# Editing a nanobody against an Isoptericola acetyltransferase

The target is a GCN5-related N-acetyltransferase from Isoptericola.

Target sequence: MTGFPDYDVVRDDANGRYEARVRGRGPDAGRVIGMLRFREADGVVVMPSTVTDPAFRGHGVAASLTRAALDDARAAGLRVRPDCWYVDEWIDAHPEYADLRASAGGA

Starting nanobody, numbered sequentially along the chain: EVQLVESGGGLVQAGGSLRLSCAASGFTSSDYYMYWYRQAPGKEREWVAAIDSGGSTYYADSVKGRFTISRDNSKNTVYLQMNSLKPEDTAVYYCNVQDWGGITEAASYWGQGTQVTVSS

Folding the sequences together gives this model.
Amino acid sequence: MTGFPDYDVVRDDANGRYEARVRGRGPDAGRVIGMLRFREADGVVVMPSTVTDPAFRGHGVAASLTRAALDDARAAGLRVRPDCWYVDEWIDAHPEYADLRASAGGA
Amino acid sequence: EVQLVESGGGLVQAGGSLRLSCAASGFTSSDYYMYWYRQAPGKEREWVAAIDSGGSTYYADSVKGRFTISRDNSKNTVYLQMNSLKPEDTAVYYCNVQDWGGITEAASYWGQGTQVTVSS
Repeated sequence: MTGFPDYDVVRDDANGRYEARVRGRGPDAGRVIGMLRFREADGVVVMPSTVTDPAFRGHGVAASLTRAALDDARAAGLRVRPDCWYVDEWIDAHPEYADLRASAGGA
Repeated sequence: EVQLVESGGGLVQAGGSLRLSCAASGFTSSDYYMYWYRQAPGKEREWVAAIDSGGSTYYADSVKGRFTISRDNSKNTVYLQMNSLKPEDTAVYYCNVQDWGGITEAASYWGQGTQVTVSS
């Protein structure tokens, strides 16, 4: 296991994704190590996938991506459809985000 | 299987140019990033350049203005045009493909590398 690098979460509106991109000059600099995809439709942000590089698991990358995406959705007044199981479980585990769900209704 | 075939390395005088190629095959998606890295003897691997699935390019500060990454999507080939080469550019250059098309995990593949030697 290599040391844990510093990274930024960068939003790319044109391609509908958030990227975790390694900073600095180390052996992994410039590399994308995590990605959360989204699309917006009818006042809802659909989040169909969250993917990490297996070599960088266990260091909170997916959590950082999810938090950034949910905070942005709240700031934009949008609800979230977490089609990705990771984001779905994240919202369950963090009740402060529960109000964002674009629920499938009263089921 | 993803396979990477690198070519174009060699011995060149300082101030010269080389063009590296990395032909990639076996991809099942169009959502992949391609990278060039290099490693000089006794040093850690260093990122050089990247091109994302949308065609955006990124460069390490040490090579900006001298190196150009490009790709030919019809051939799944990435190029690194290296101009104004310096002895400090001497290294094994590696092609890396990062496939983001998977559902649960990104996949990463490395070539075997090609030696670039810049003599003064």

Every structure and binding effect described here is computed, and none is measured.

## 1. What does D31W do?

The binder's D31, in CDR1, forms salt bridges with the target's R17 and R37. With D31W, predicted affinity is lower, and the starting design remains the running best. The variant cannot be placed reliably, probably in part because tryptophan offers the two arginines no opposite charge.

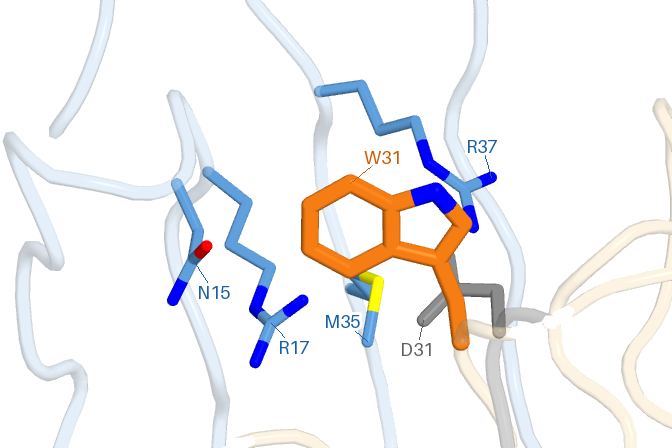
D31W near target R17 and R37, with the old side chain gray, the new one orange and target residues blue. These views use one predicted model apiece and draw its polar contacts as dashes; the text counts only contacts that most of the models share.

## 2. How do Y33E and Q98I fare together?

In CDR1, Y33 hydrogen-bonds to target R17 and E19 and lies against E19, V32 and M35. In CDR3, Q98 bonds to target D53 and the V32 backbone. The pair comes out far behind in the prediction and is dropped. No dependable pose emerges. Glutamate may repel E19, and isoleucine cannot make side-chain hydrogen bonds, but the two effects cannot be separated.

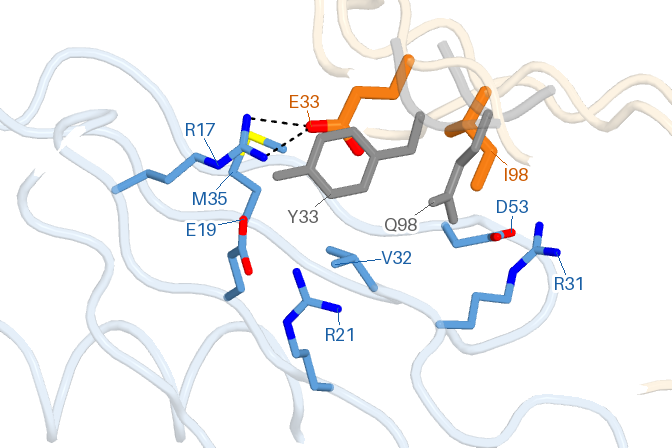
Y33E and Q98I with target R17, E19, V32, M35 and D53.

## 3. What happens with Y58R?

The binder's Y58, in CDR2, rests against target R21. Y58R is expected to enhance affinity and becomes the running best. Arginine still lies along R21 and adds a hydrogen bond to the target's G30 backbone, which may outweigh the closeness of two positive charges. Elsewhere, binder D52 gains a salt bridge with target R17, while Y33 loses its bond to that residue.

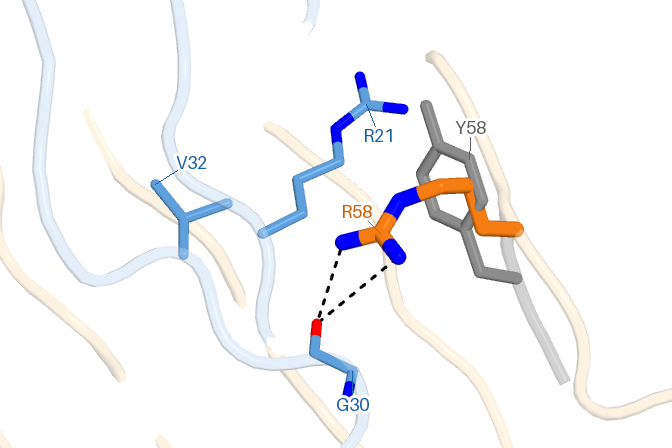
Y58R beside target R21 and G30.

## 4. And with R58Q?

R58Q replaces the arginine that contacts target R21 and G30. Computed binding goes down, so R58 stays. Glutamine only grazes R21 and misses G30, suggesting that these contacts are worth more than relief from charge repulsion.

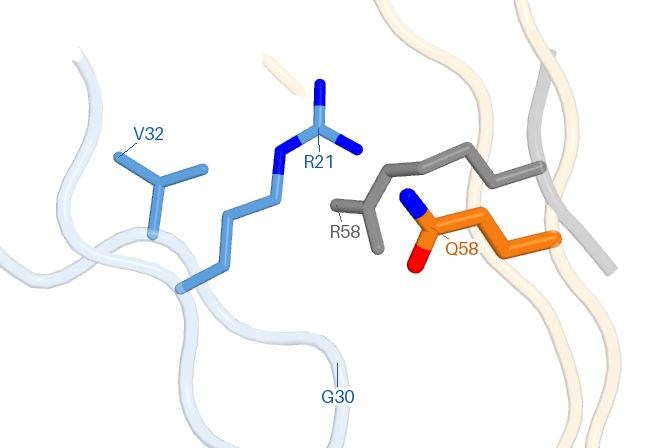
R58Q beside target R21 and G30.

## 5. What is the effect of Y33A?

In the running best, Y33 bonds to target E19 and covers E19, V32 and M35. Predicted affinity is far lower with Y33A, which is discarded. The model finds no trustworthy placement. Since alanine adds neither charge nor bulk, losing the ring and its hydroxyl is the likely cause.

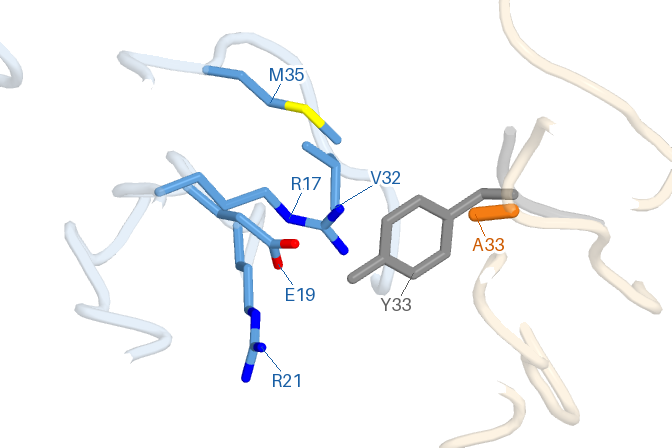
Y33A laid onto the earlier design's pose, near target E19, V32 and M35.

## 6. How does A106S compare?

The binder's A106, in CDR3, now only brushes target residues V51 to P54. A106S comes out ahead in the prediction and is carried forward. Its backbone hydrogen-bonds to the backbone of target T52, as alanine's did in the starting design, so the hydroxyl has no clear role. Binder D52 also gains a bond to target N15, while Q98 loses its bond to target D53.

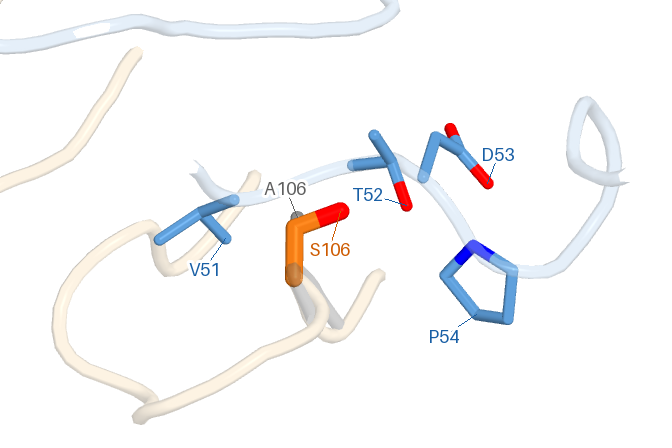
A106S alongside target V51, T52, D53 and P54.

## 7. What does S56D change?

In CDR2, S56 makes glancing contact with target N15. S56D is expected to reduce affinity and is not kept. The aspartate finds no lasting partner, and binder D52 loses its bond to N15, perhaps because the added negative charge unsettles the loop.

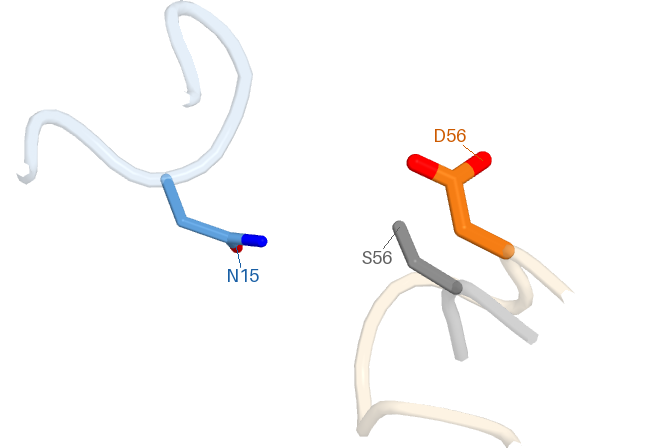
S56D near target N15.

## 8. What about Y33N?

Y33N puts a small amide in place of the ring that contacts target E19, V32 and M35. Computed binding goes down sharply, and the tyrosine stays. Asparagine just skims R17 and V32, and binder R45 loses its links to target P27 and D28. A polar group apparently cannot replace the ring's reach and surface.

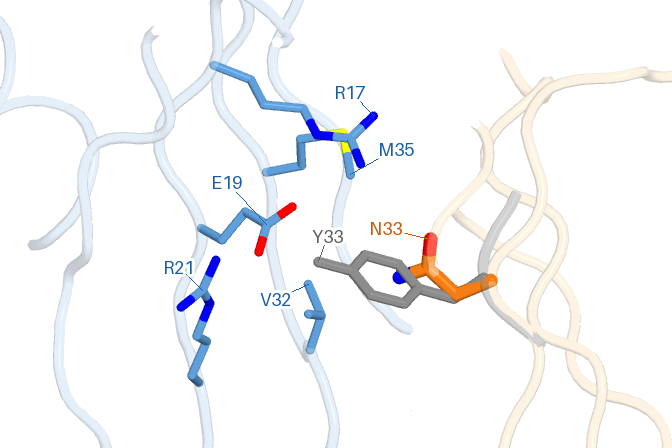
Y33N among target R17, E19, V32 and M35.

## 9. Where does E105I lead?

The binder's E105, in CDR3, leans on target P54 and forms a salt bridge with target R57. Predicted affinity is lower with E105I, so it is set aside. Isoleucine settles against target V51 instead, and binder T104 and S106 lose their backbone bonds to target T52. The salt bridge may help hold this stretch in register.

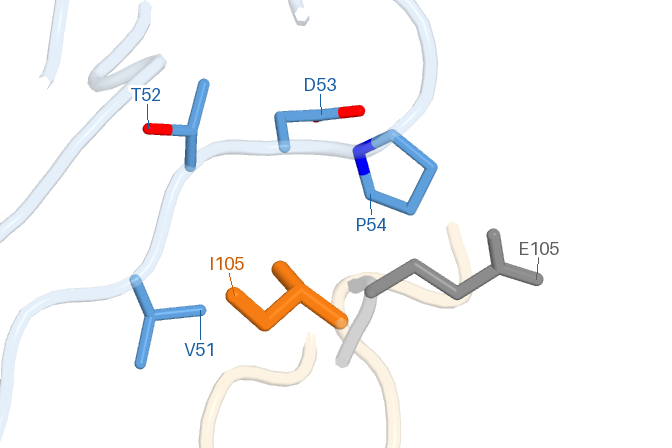
E105I near target V51, T52 and P54, with the old binder laid onto the new pose.

## 10. How does R58E fare?

R58E reverses the charge of the residue that lies along target R21 and bonds to G30. It comes out far behind in the prediction, leaving the running best unchanged. Although opposite in charge to R21, glutamate hardly meets it and makes no bond to G30. Reach and a hydrogen-bond donor seem to matter more here than charge pairing.

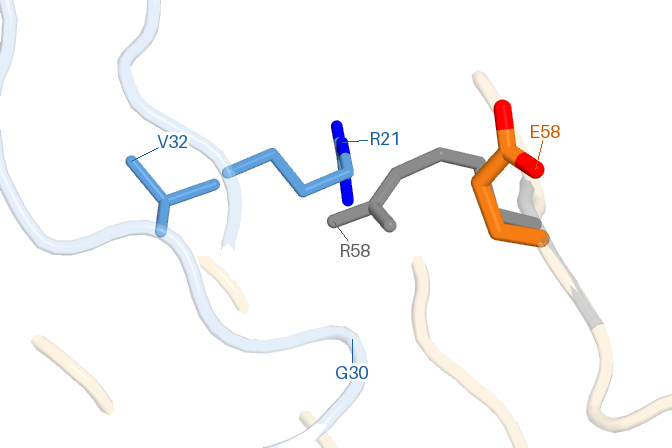
R58E beside target R21 and G30.

## 11. What do N96W and W100M do together?

Both edits fall in CDR3. N96 hydrogen-bonds to target R31, while W100 spreads over target V32, I33, G34, M35, V51 and T52, and its backbone bonds to R37. The pair is expected to reduce affinity greatly and is dropped. W96 lies against R31, M100 contacts only R17 and V32, and binder I103 moves onto M35 and V51. Losing the broad ring at 100 is a plausible cause, but crowding at 96 could contribute.

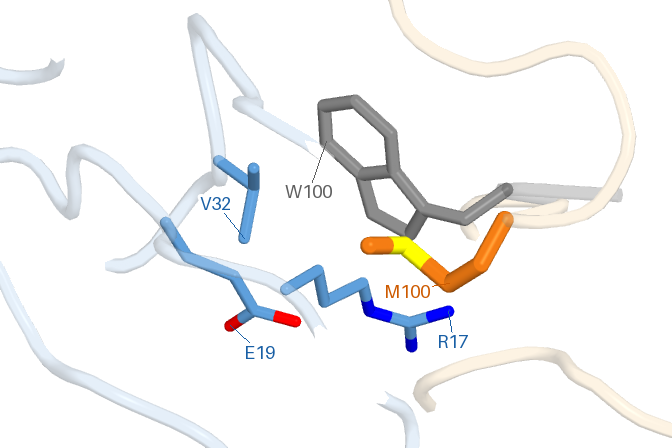
W100M near target R17, E19 and V32, with the old binder laid onto the new pose.

## 12. What do N96L and I103E do together?

N96 bonds to target R31, and I103, also in CDR3, lightly contacts target T50 and V51. Computed binding goes up, making this design the running best. Leucine nestles against R31, while E103 stays as peripheral as the isoleucine was. Target R17 trades its salt bridge with binder D52 for a bond to Y33. Leucine may suit the hydrocarbon part of R31, though neither edit can be credited alone.

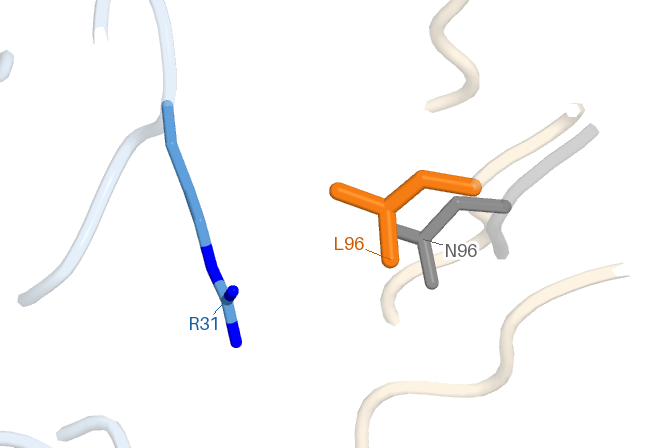
N96L beside target R31.

## 13. What happens with R58K?

R58K keeps the positive charge of the arginine that contacts target R21 and G30. Predicted affinity is lower, and arginine is retained. Lysine still lies along R21 but lacks the bond to the G30 backbone, which points to that bond as arginine's advantage.

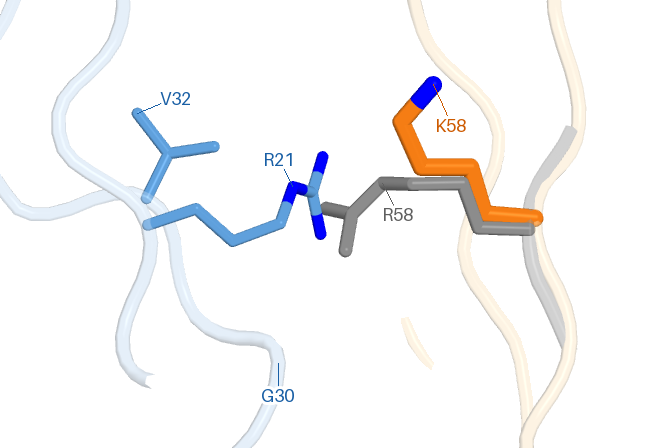
R58K beside target R21 and G30.

## 14. How does Y35N compare?

The binder's Y35, in CDR1, rests on target R31 and hydrogen-bonds to the V32 backbone. Y35N comes out behind in the prediction and is not adopted. Asparagine, probably too short, keeps no stable contact. Framework residues Y37 and E44 also lose contacts with target A29 and P27, respectively.

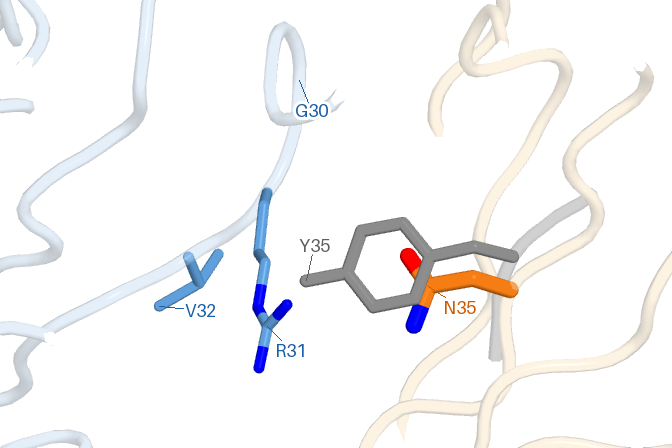
Y35N near target G30, R31 and V32.

## 15. What does G54S do?

In CDR2, G54 sits just within reach of target N15. With G54S, predicted affinity is about the same, and the running best keeps glycine. Serine adds a hydrogen bond to N15, but a bond at the edge of an interface may do little more than replace one to water.

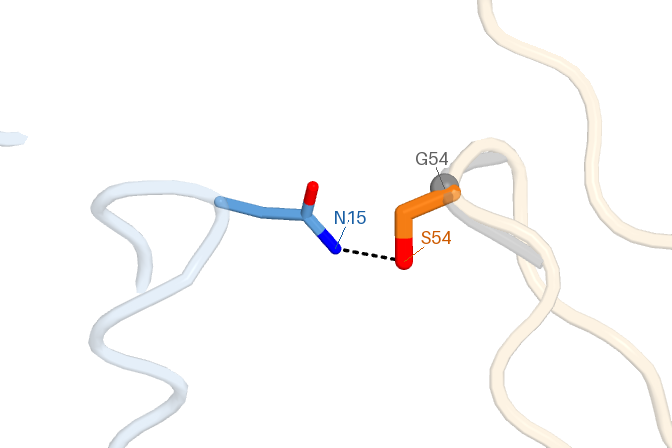
G54S beside target N15.

## 16. How do Y35F and E105F fare together?

Y35 contacts target R31 and the V32 backbone, and E105 contacts target P54 and R57. Computed binding goes down with the pair, so both are discarded. F35 lies against G30 and R31 but has no hydroxyl for V32. F105 only brushes its neighbors, and the backbone bonds from binder T104 and S106 to target T52 disappear, as with E105I. Either edit could account for the drop.

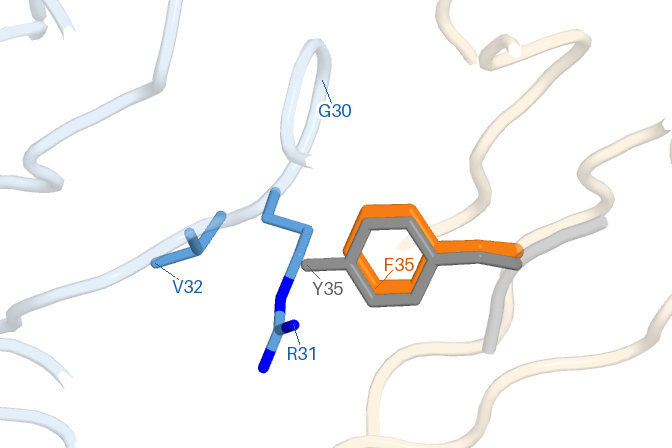
Y35F near target G30, R31 and V32.

## 17. What is the effect of S106A?

S106A restores alanine where the binder's backbone bonds to target T52. The prediction is essentially level, and serine stays. Alanine makes the same bond, so the earlier gain from serine may depend on context, and the contacts do not explain it.

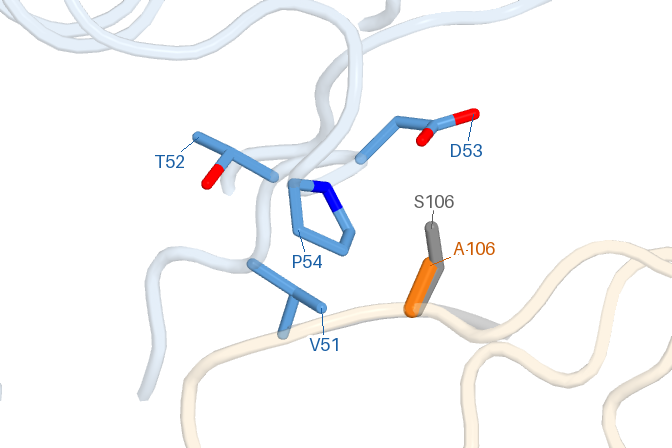
S106A alongside target V51, T52, D53 and P54.

## 18. What about Y35L?

Y35L swaps the tyrosine that contacts target R31 and V32 for an aliphatic side chain. It is expected to reduce affinity and is left behind. Leucine only skims G30 and R31, and binder E44 and R45 no longer rest on target P27. Hydrophobic character alone seems insufficient.

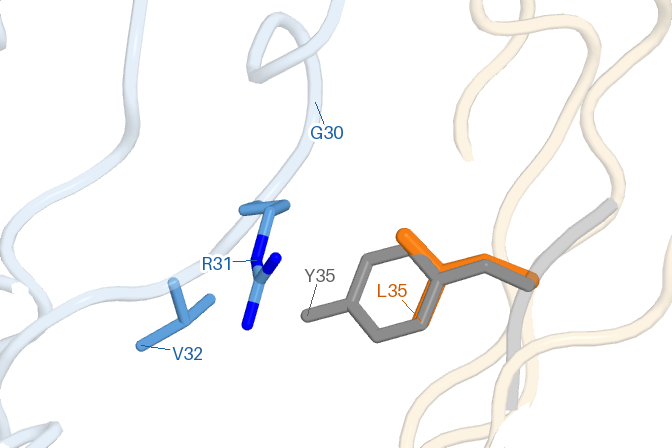
Y35L near target G30, R31 and V32.

## 19. And Y35I?

Y35I replaces the same tyrosine, with its contacts to target R31 and V32. Predicted affinity is far lower, so tyrosine stays. Like leucine, isoleucine scarcely reaches G30 and R31 and cannot bond to V32. Its branching near the backbone may fit poorly, but the contacts do not explain the larger drop.

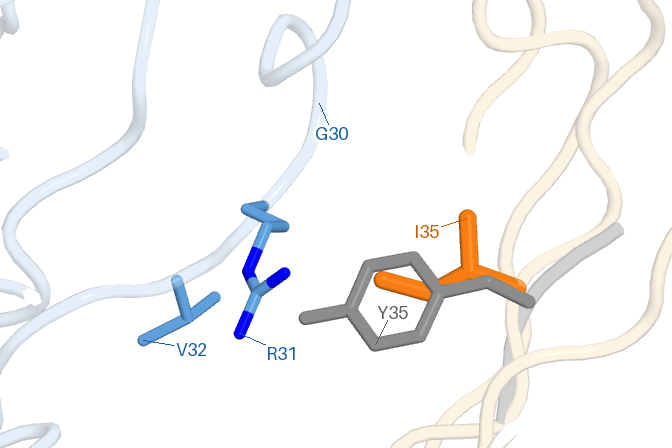
Y35I near target G30, R31 and V32.

## Which design is best overall, and what does this target want?

Design 12 is best, carrying Y58R, N96L, I103E and A106S. Its predicted affinity is far higher than the starting design's, and its interface is modelled with confidence.

Final sequence: EVQLVESGGGLVQAGGSLRLSCAASGFTSSDYYMYWYRQAPGKEREWVAAIDSGGSTRYADSVKGRFTISRDNSKNTVYLQMNSLKPEDTAVYYCLVQDWGGETESASYWGQGTQVTVSS

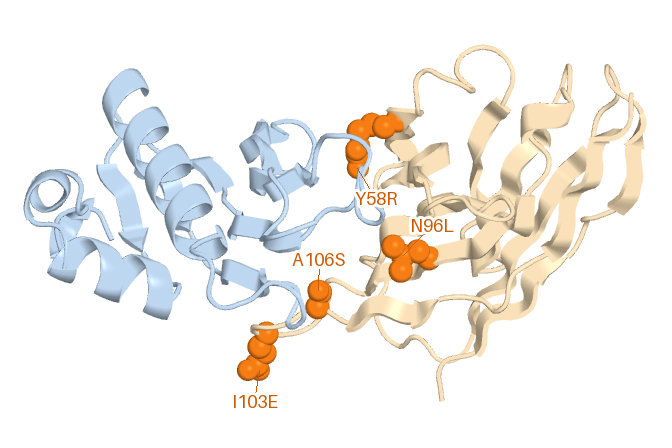
The final complex, with the target pale blue, the binder pale orange and side chains that differ from the start as orange spheres.

The predictions favor aromatic side chains over the target's R31 to M35 stretch. Tyrosine suits binder positions 33 and 35, where it supplies both a broad surface and hydrogen bonds. W100 makes extensive contact too, though its only replacement comes paired with another edit.

Around these rings, the predictions favor acids at binder position 31, facing target R17 and R37, and at 105, facing target R57. At 58 they favor arginine, which reaches the target's G30 backbone despite the like charge of R21. Leucine at 96 and glutamate at 103 are supported only as a pair. Serine and alanine both serve at 106, where the backbone makes the bond to target T52.

The predictions argue against small or aliphatic replacements for the tyrosines, hydrophobic replacements for D31 or E105, and aspartate at 56. They also warn against choosing position 58 by charge alone, or counting on an extra hydrogen bond at the rim.